# A minibinder against a Streptomyces anti-sigma factor antagonist

The starting design was a 94-residue minibinder that laid its helix, part of its sheet and neighboring loops against an anti-sigma factor antagonist from Streptomyces. Every structure and effect on binding described here was computed, not measured.

Target sequence: MVERTVDTAMHTYTVGDQFVLALRGELDLALALTLQPVMGEALPPRPGTVVVNLCQVSFMDCSGLALLCRLRERVNDRGGRLMLLSPRPVVRRLLRLAPLDERFVVIDRLLPARTLN

Starting binder sequence: GRLVLAPYVTIVKKPDGEIKLLIELTLFEDESDSDDIEFDPDNSTRKYFLIIIKDGKIKVYELTREEYKETFIDMIENLEDGLLGSYESLIELN

The predicted pose of the binder on its target:
Amino acid sequence: MVERTVDTAMHTYTVGDQFVLALRGELDLALALTLQPVMGEALPPRPGTVVVNLCQVSFMDCSGLALLCRLRERVNDRGGRLMLLSPRPVVRRLLRLAPLDERFVVIDRLLPARTLN
Amino acid sequence: GRLVLAPYVTIVKKPDGEIKLLIELTLFEDESDSDDIEFDPDNSTRKYFLIIIKDGKIKVYELTREEYKETFIDMIENLEDGLLGSYESLIELN
């Protein structure tokens, strides 16, 4: 069976009204180029909270950060909000370089399904 | 198909004048018929370089992918009061 990079690097699920986009591996230029054309199509038309699960991302450079910024912009344009889940320390260091008013919201665990926003 | 070069450059400039350019060059063939270039990671070649410019001298290193990742992390961890920039492009060669 031939497995496409998108299928191995990204999968989606929901917890309550939270839409989770889980990424795996190294979020570099190659993965960013692979995901950019399909990432907006993966979003529901009316997203509430979108969570990008980074716990299986082992490395991220500035091209990966740019991908996340573009995703946040698309989520915001659809009236939602974007949060990042469980970035590893190596990724967290890069995320902290953003200006304070453009930093991502980072969480360490998903909200329970019955939690009100 | 179209032969495409995708350079990506991370730039750090330190207050003492040192500049580091961390370079990823991705060469791939786009076999799509569309006006938009489509990337296929399974049909690509990647090369990595570090250029250090300091005191009028230029040093160039070819890196493995693991050395690229370690170098990026080091550049971020030691940024302090430096400036971080980046450059990216998609260049059709034929």

Along the binder's helix, Tyr68, Phe72, Ile73 and Ile76, followed by Leu79 in a loop, covered a largely hydrophobic target surface formed by Phe59, Cys62, Val90, Leu94 and Leu97. Salt bridges flanked this patch, with binder Arg65 and Lys69 engaging the target's acidic Glu26/Asp28 loop and binder Glu77 pairing with target Arg93.

From the sheet, binder Tyr8 reached target Leu29, Cys62 and Ser63, while binder Glu24 lay near target Asp28 and Asp61. Binder Phe39, in a loop, rested on the target helix carrying Ala30, Leu33 and Thr34.

Each variant was built on the best design so far, the incumbent, and compared with it.

## 1. R46K/I76T

Engineered into the starting design, R46K/I76T loosened predicted binding. Binder position 46, on the third strand, only grazed target Ala30 as either arginine or lysine. On the helix, Ile76 had packed against target Leu94 and Leu97, whereas the smaller, more polar threonine kept only Leu97. That lost hydrophobic contact seemed the likelier cause, although the changes were not tested separately. Neither was kept.

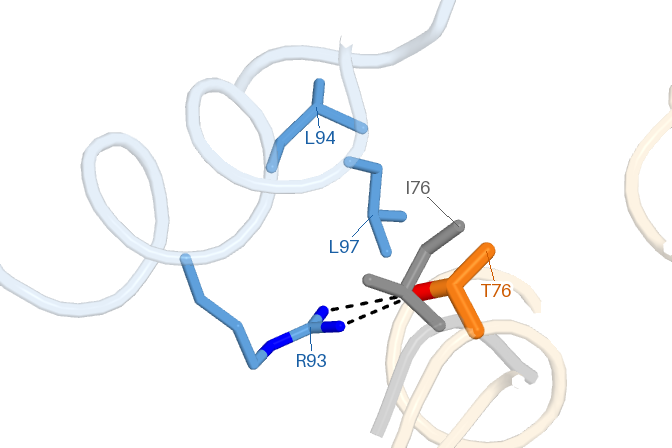
The I76T change beside target Arg93, Leu94 and Leu97, with the old side chain in gray, the new one in orange and target residues in blue. Only one of the repeated predictions is pictured each time, with dashes for its possible hydrogen bonds; the text counts only contacts that most of the models share.

## 2. R65F/I76E

The R65F/I76E variant was predicted to be a far worse binder than the incumbent and was discarded. It could not be placed reliably on the target, so its contacts were unknown. Phenylalanine could not reproduce binder Arg65's salt bridges to target Glu26 and Asp28, and glutamate brought a charge to where Ile76 had met the target's leucines. Either or both could have been responsible.

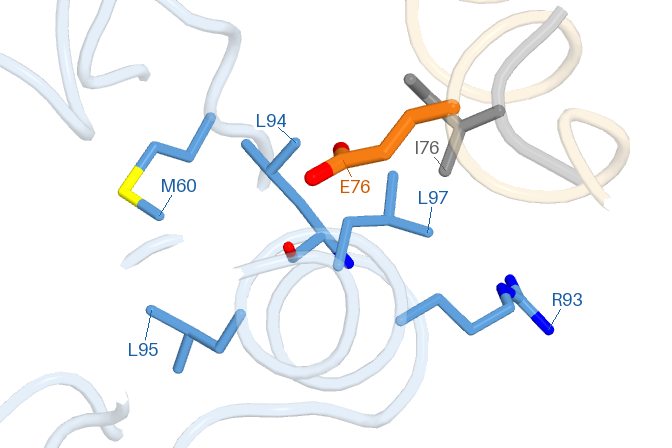
The I76E change, with the variant laid onto the earlier design's pose, near target Met60, Arg93, Leu94, Leu95 and Leu97.

## 3. K69R

Predicted affinity fell after K69R, and the lysine stayed. Like lysine, arginine at this helix position packed on target Glu26 and Phe59 and formed a salt bridge with Glu26. Binder Glu66 even lost its like-charge approach to that same glutamate. The contacts did not explain the decline.

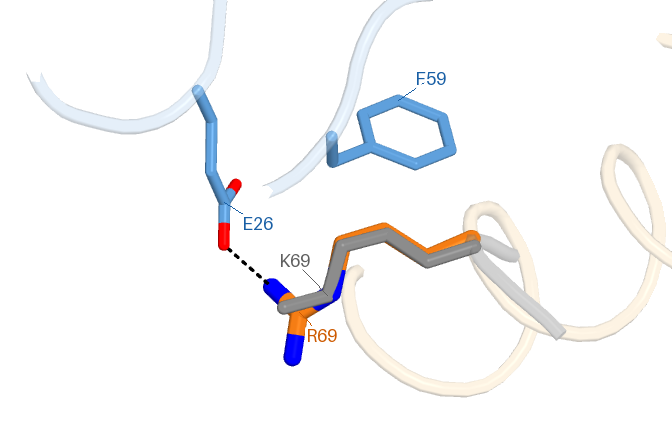
The K69R change with target Glu26 and Phe59.

## 4. F72K

Introducing F72K greatly loosened modelled binding, and the change was rejected. Binder Phe72 had sat in the middle of the helix's footprint, against target Phe59, Asp61, Cys62 and Leu94. With lysine, no dependable binding mode emerged. Replacing a broad ring with a flexible, charged chain probably sacrificed packing and added the cost of burying a charge.

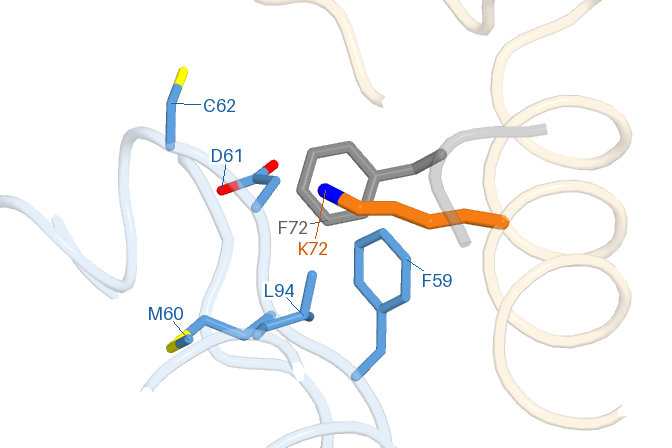
The F72K change with target Phe59, Met60, Asp61, Cys62 and Leu94.

## 5. L79K

The L79K variant came out as a worse predicted binder than the incumbent and was dropped. Binder Leu79, in the loop after the helix, had packed on target Leu97, but lysine made no persistent contact with the target. Its charged tip presumably favored water, giving up a useful hydrophobic contact at the edge of the patch.

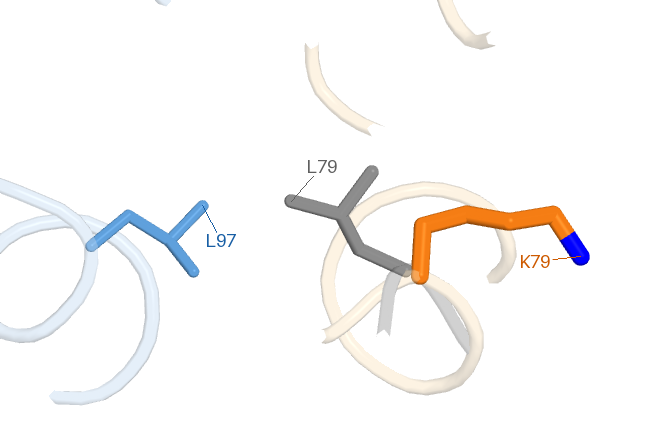
The L79K change beside target Leu97.

## 6. E24R

Computed affinity dropped sharply after E24R, which was not retained. Binder Glu24, on the second strand, had lain close to target Asp28 and Asp61, so reversing its charge might have been expected to help. Instead, the variant had no reliable placement on the target. Arginine may have been too large for the space, but there were no contacts from which to judge.

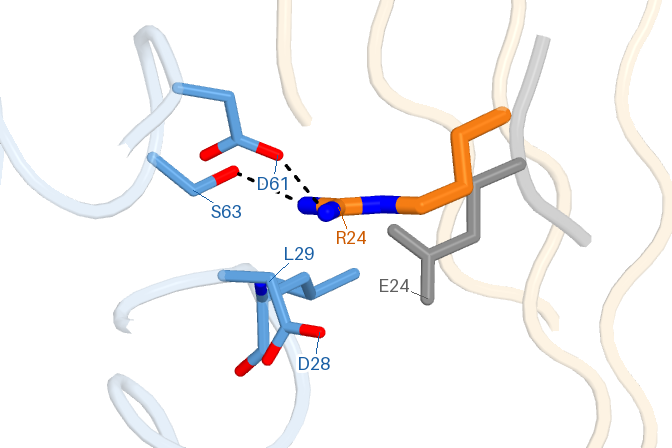
The E24R change with target Asp28, Leu29, Asp61 and Ser63.

## 7. Y8L/I76E

Built into the incumbent, Y8L/I76E weakened predicted binding and was set aside. On the binder's first strand, Tyr8 had packed on target Leu29, Cys62 and Ser63 and hydrogen-bonded to the Ser63 backbone. Leucine retained only Leu29, although binder Ser86 now touched target Cys62.

Binder Glu76 gave up isoleucine's packing on target Leu94 and Leu97 for contact with Arg93 and a hydrogen bond to the Leu94 backbone. Both positions thus lost nonpolar contact, and the blame could not be divided. Since this variant still docked, I76E did not invariably cause the collapse seen in variant 2.

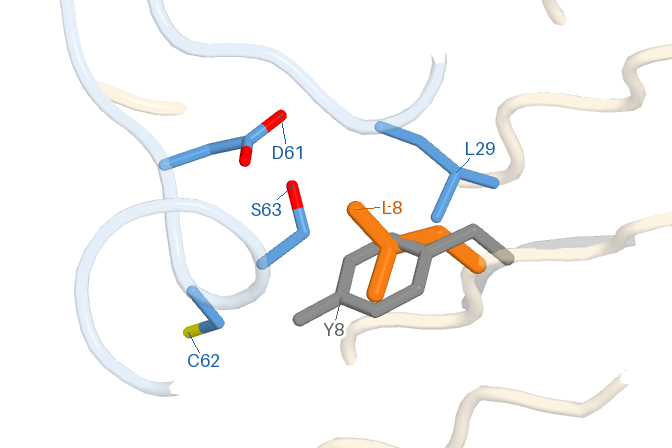
The Y8L change with target Leu29, Asp61, Cys62 and Ser63.

## 8. K69Y

Against this target, K69Y made a worse predicted binder than the incumbent and was not carried forward. Tyrosine kept the packing on target Glu26 and Phe59 but exchanged the Glu26 salt bridge for a hydrogen bond to Asp28. Elsewhere, binder Pro41 gained contact with target Thr34, binder Asp42 hydrogen-bonded to target Thr5, and binder Glu66 no longer lay near target Glu26.

The lost salt bridge may have mattered, but arginine had kept it and also fared worse. The site seemed to prefer lysine's particular shape as well as its charge.

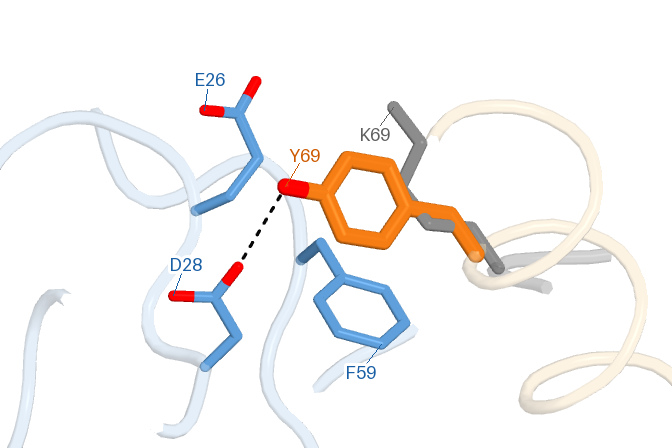
The K69Y change with target Glu26, Asp28 and Phe59.

## 9. F72Y

Predicted affinity was greatly reduced after F72Y, so phenylalanine remained. Tyrosine still packed on target Phe59 and Asp61 and hydrogen-bonded to the Cys62 backbone, but it lost the packing on Cys62 and Leu94. Binder Tyr68 also lost its hold on target Phe59 and Asp61, and binder Tyr8 left target Leu29, while binder Glu88 gained a hydrogen bond to target Ser63. Accommodating the extra hydroxyl in a snug site apparently unsettled the surrounding interface.

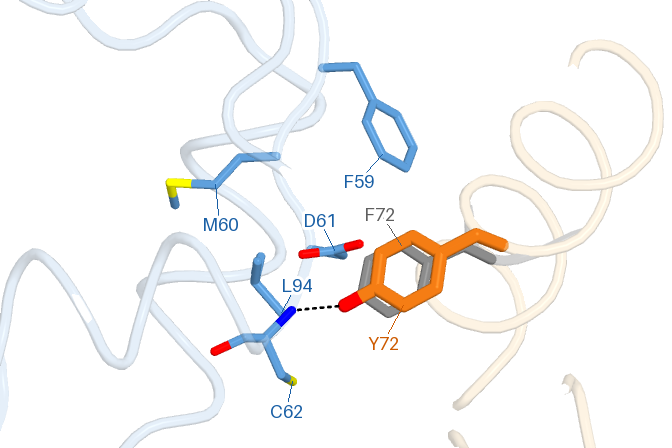
The F72Y change with target Phe59, Met60, Asp61, Cys62 and Leu94.

## 10. F72Y/E88D

Engineered into the incumbent, F72Y/E88D also greatly loosened predicted binding and was rejected. Binder Glu88, on the fifth strand, had only brushed target Leu29 and Arg70, and the shorter aspartate made no lasting contact. Binder Tyr72 behaved as before, and Tyr68 again lost its contacts with target Phe59 and Asp61. F72Y alone had already caused a large decline, and E88D did not rescue it.

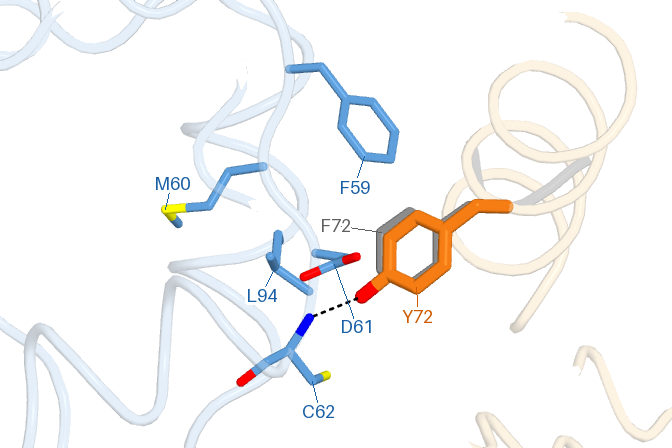
The F72Y change in the double variant, with target Phe59, Met60, Asp61, Cys62 and Leu94.

## 11. F39Y/I73Q

The F39Y/I73Q variant was predicted to bind about as well as the incumbent, which stayed in place. In the binder's loop, Tyr39 kept contact with target Ala30 and Leu33 but lost Thr34. On the helix, Gln73 packed on target Phe59 and Val90 as isoleucine had, probably through its methylene groups. Both sites appeared to tolerate added polarity, though opposing effects could have cancelled.

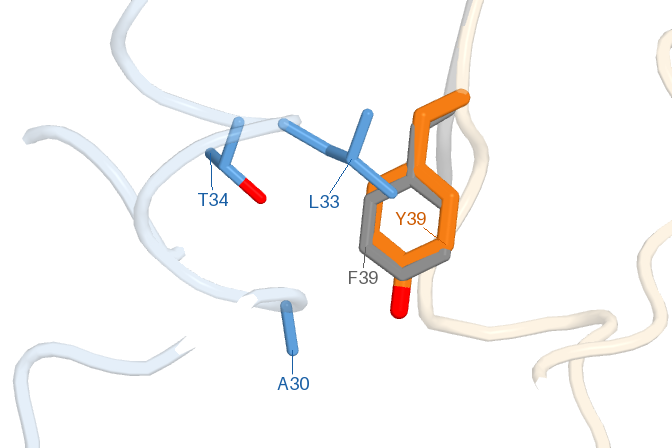
The F39Y change with target Ala30, Leu33 and Thr34.

## 12. I73T

Modelled affinity was essentially unchanged after I73T, and the change was not adopted. The shorter threonine made only glancing contact with target Phe59 and Val90. Together with the glutamine result, this suggested that binder position 73 contributed little, despite lying next to the sensitive Phe72.

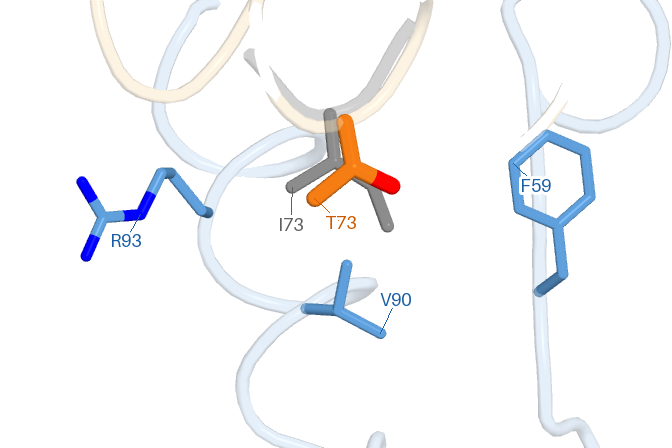
The I73T change with target Phe59, Val90 and Arg93.

## 13. R65Y

Introducing R65Y tightened predicted binding, and this variant became the incumbent. Binder Arg65's salt bridges to target Glu26 and Asp28 gave way to ring packing on Glu26 and a hydrogen bond to Asp28. Binder Lys69 stopped packing on target Glu26, and binder Glu66 was no longer close to that like charge.

Exposed salt bridges often yield little because they compete with water, so a ring that covered surface while keeping a polar partner may have been the better fit. The phenylalanine in variant 2 lacked that hydroxyl, but its pairing with I76E prevented a clean comparison.

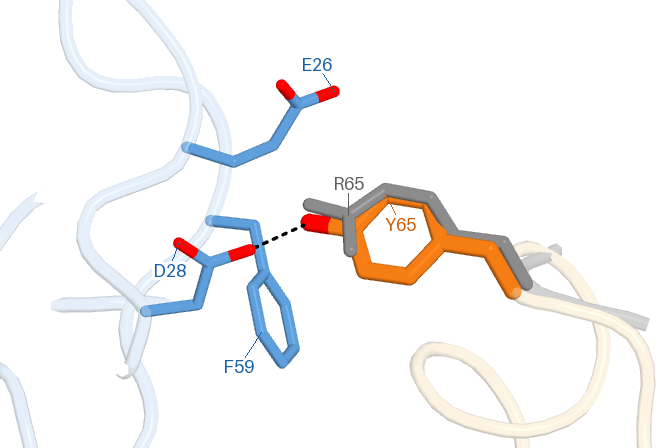
The R65Y change with target Glu26, Asp28 and Phe59.

## 14. Y8W/E24Q

The Y8W/E24Q variant was a better predicted binder than the incumbent and replaced it, with Tyr65 retained. In the preceding design, binder Tyr8 had packed on target Cys62 and Ser63 and hydrogen-bonded to their backbone. Tryptophan gave up those bonds but extended the packing to target Leu29 and Ala66.

Binder Gln24 kept glutamate's contact with target Leu29, removed the negative charge near Asp28 and Asp61, and hydrogen-bonded to Asp61. Unlike arginine, it offered a donor with almost no change in size. Broader packing and relieved repulsion were both plausible contributors, and neither was isolated.

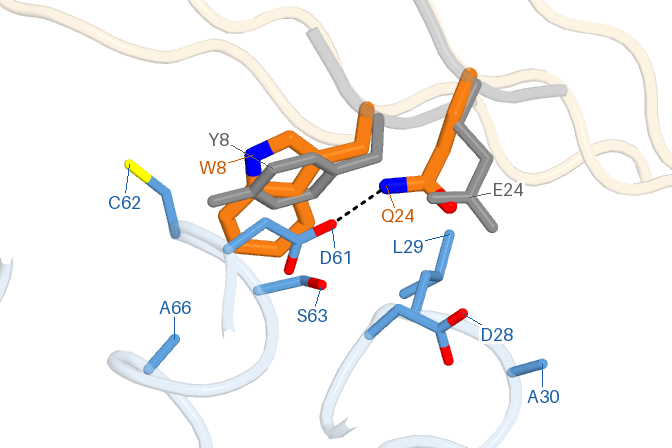
The Y8W/E24Q changes with target Asp28, Leu29, Ala30, Asp61, Cys62, Ser63 and Ala66.

## 15. D42E

Computed affinity held roughly steady after D42E, and the incumbent stood. Binder Asp42, in a loop, had made no consistent target contact, and the longer glutamate only skimmed target Glu3. The position was probably too peripheral for so conservative a change to matter.

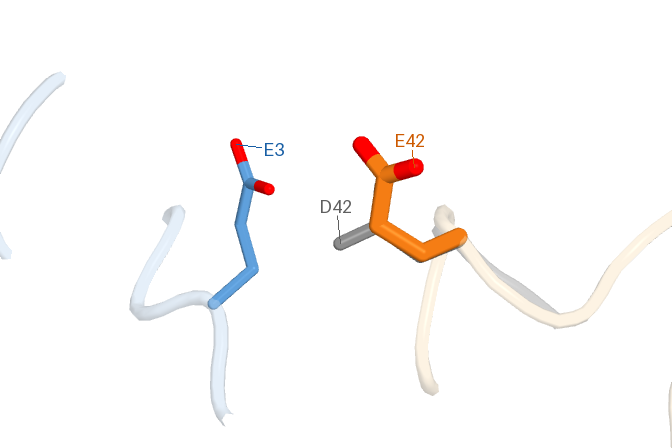
The D42E change near target Glu3.

## 16. T26I/F28W

Added to the incumbent, T26I/F28W strengthened predicted binding and was kept. On the binder's second strand, Thr26 and Phe28 had made only marginal contact with target Leu29 and Leu33, respectively. Binder Ile26 now packed on target Leu29 and Ala30, and binder Trp28 on target Leu33. Binder Gln24 also gained a hydrogen bond to the target's Leu29 backbone, and binder Leu84 regained contact with target Cys62. The larger side chains probably closed a gap against the target's nonpolar helix face, though their separate contributions were unknown.

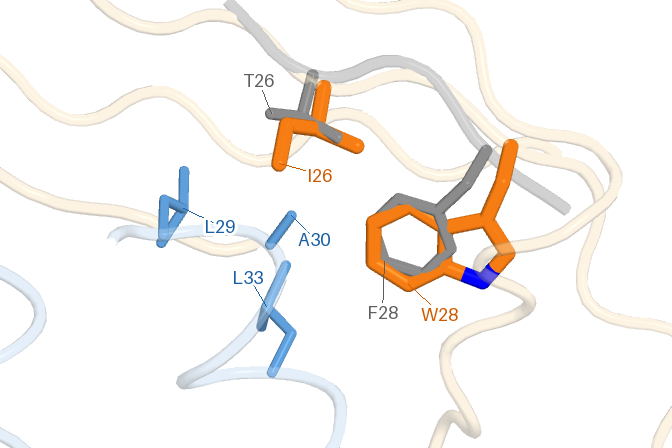
The T26I/F28W changes with target Leu29, Ala30 and Leu33.

## The final design and what the target favored

The best design overall was variant 16, carrying Y8W/E24Q/T26I/F28W/R65Y. It was predicted to bind far better than the starting design, with a confidently modelled interface.

Final binder sequence: GRLVLAPWVTIVKKPDGEIKLLIQLILWEDESDSDDIEFDPDNSTRKYFLIIIKDGKIKVYELTYEEYKETFIDMIENLEDGLLGSYESLIELN

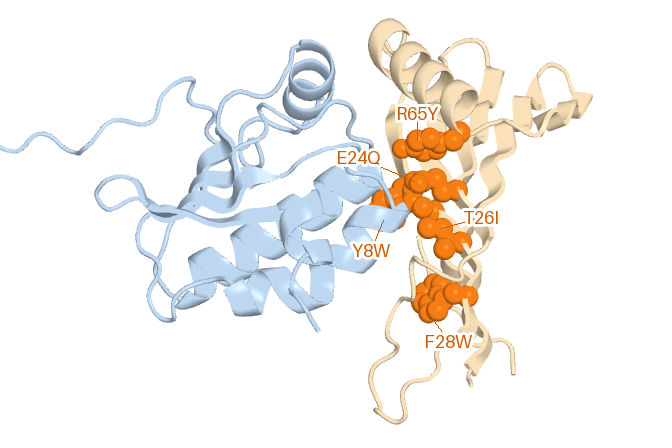
The whole final complex, with the target in pale blue, the binder in pale orange and side chains that differ from the start as orange spheres.

The predictions favored a hydrophobic center on the binder's helix, above all Phe72 against target Phe59, Cys62 and Leu94, with Tyr68 alongside and Ile76 and Leu79 covering the target's leucines. On the sheet, they favored large nonpolar side chains, with Trp8, Ile26 and Trp28 spanning target Leu29, Ala30, Leu33 and Ala66, although the evidence for these came from paired changes.

Around the target's acidic Glu26, Asp28 and Asp61, the preferred binder residues were neutral hydrogen-bond donors at Gln24 and Tyr65, together with lysine specifically at 69. Binder positions 42 and 73, and probably 39, left some freedom.

The predictions argued against a charge or even a hydroxyl at binder position 72, arginine at 24, arginine or tyrosine at 69, and lysine at 79. Less certainly, they disfavored a smaller side chain at 8 and polar ones at 76.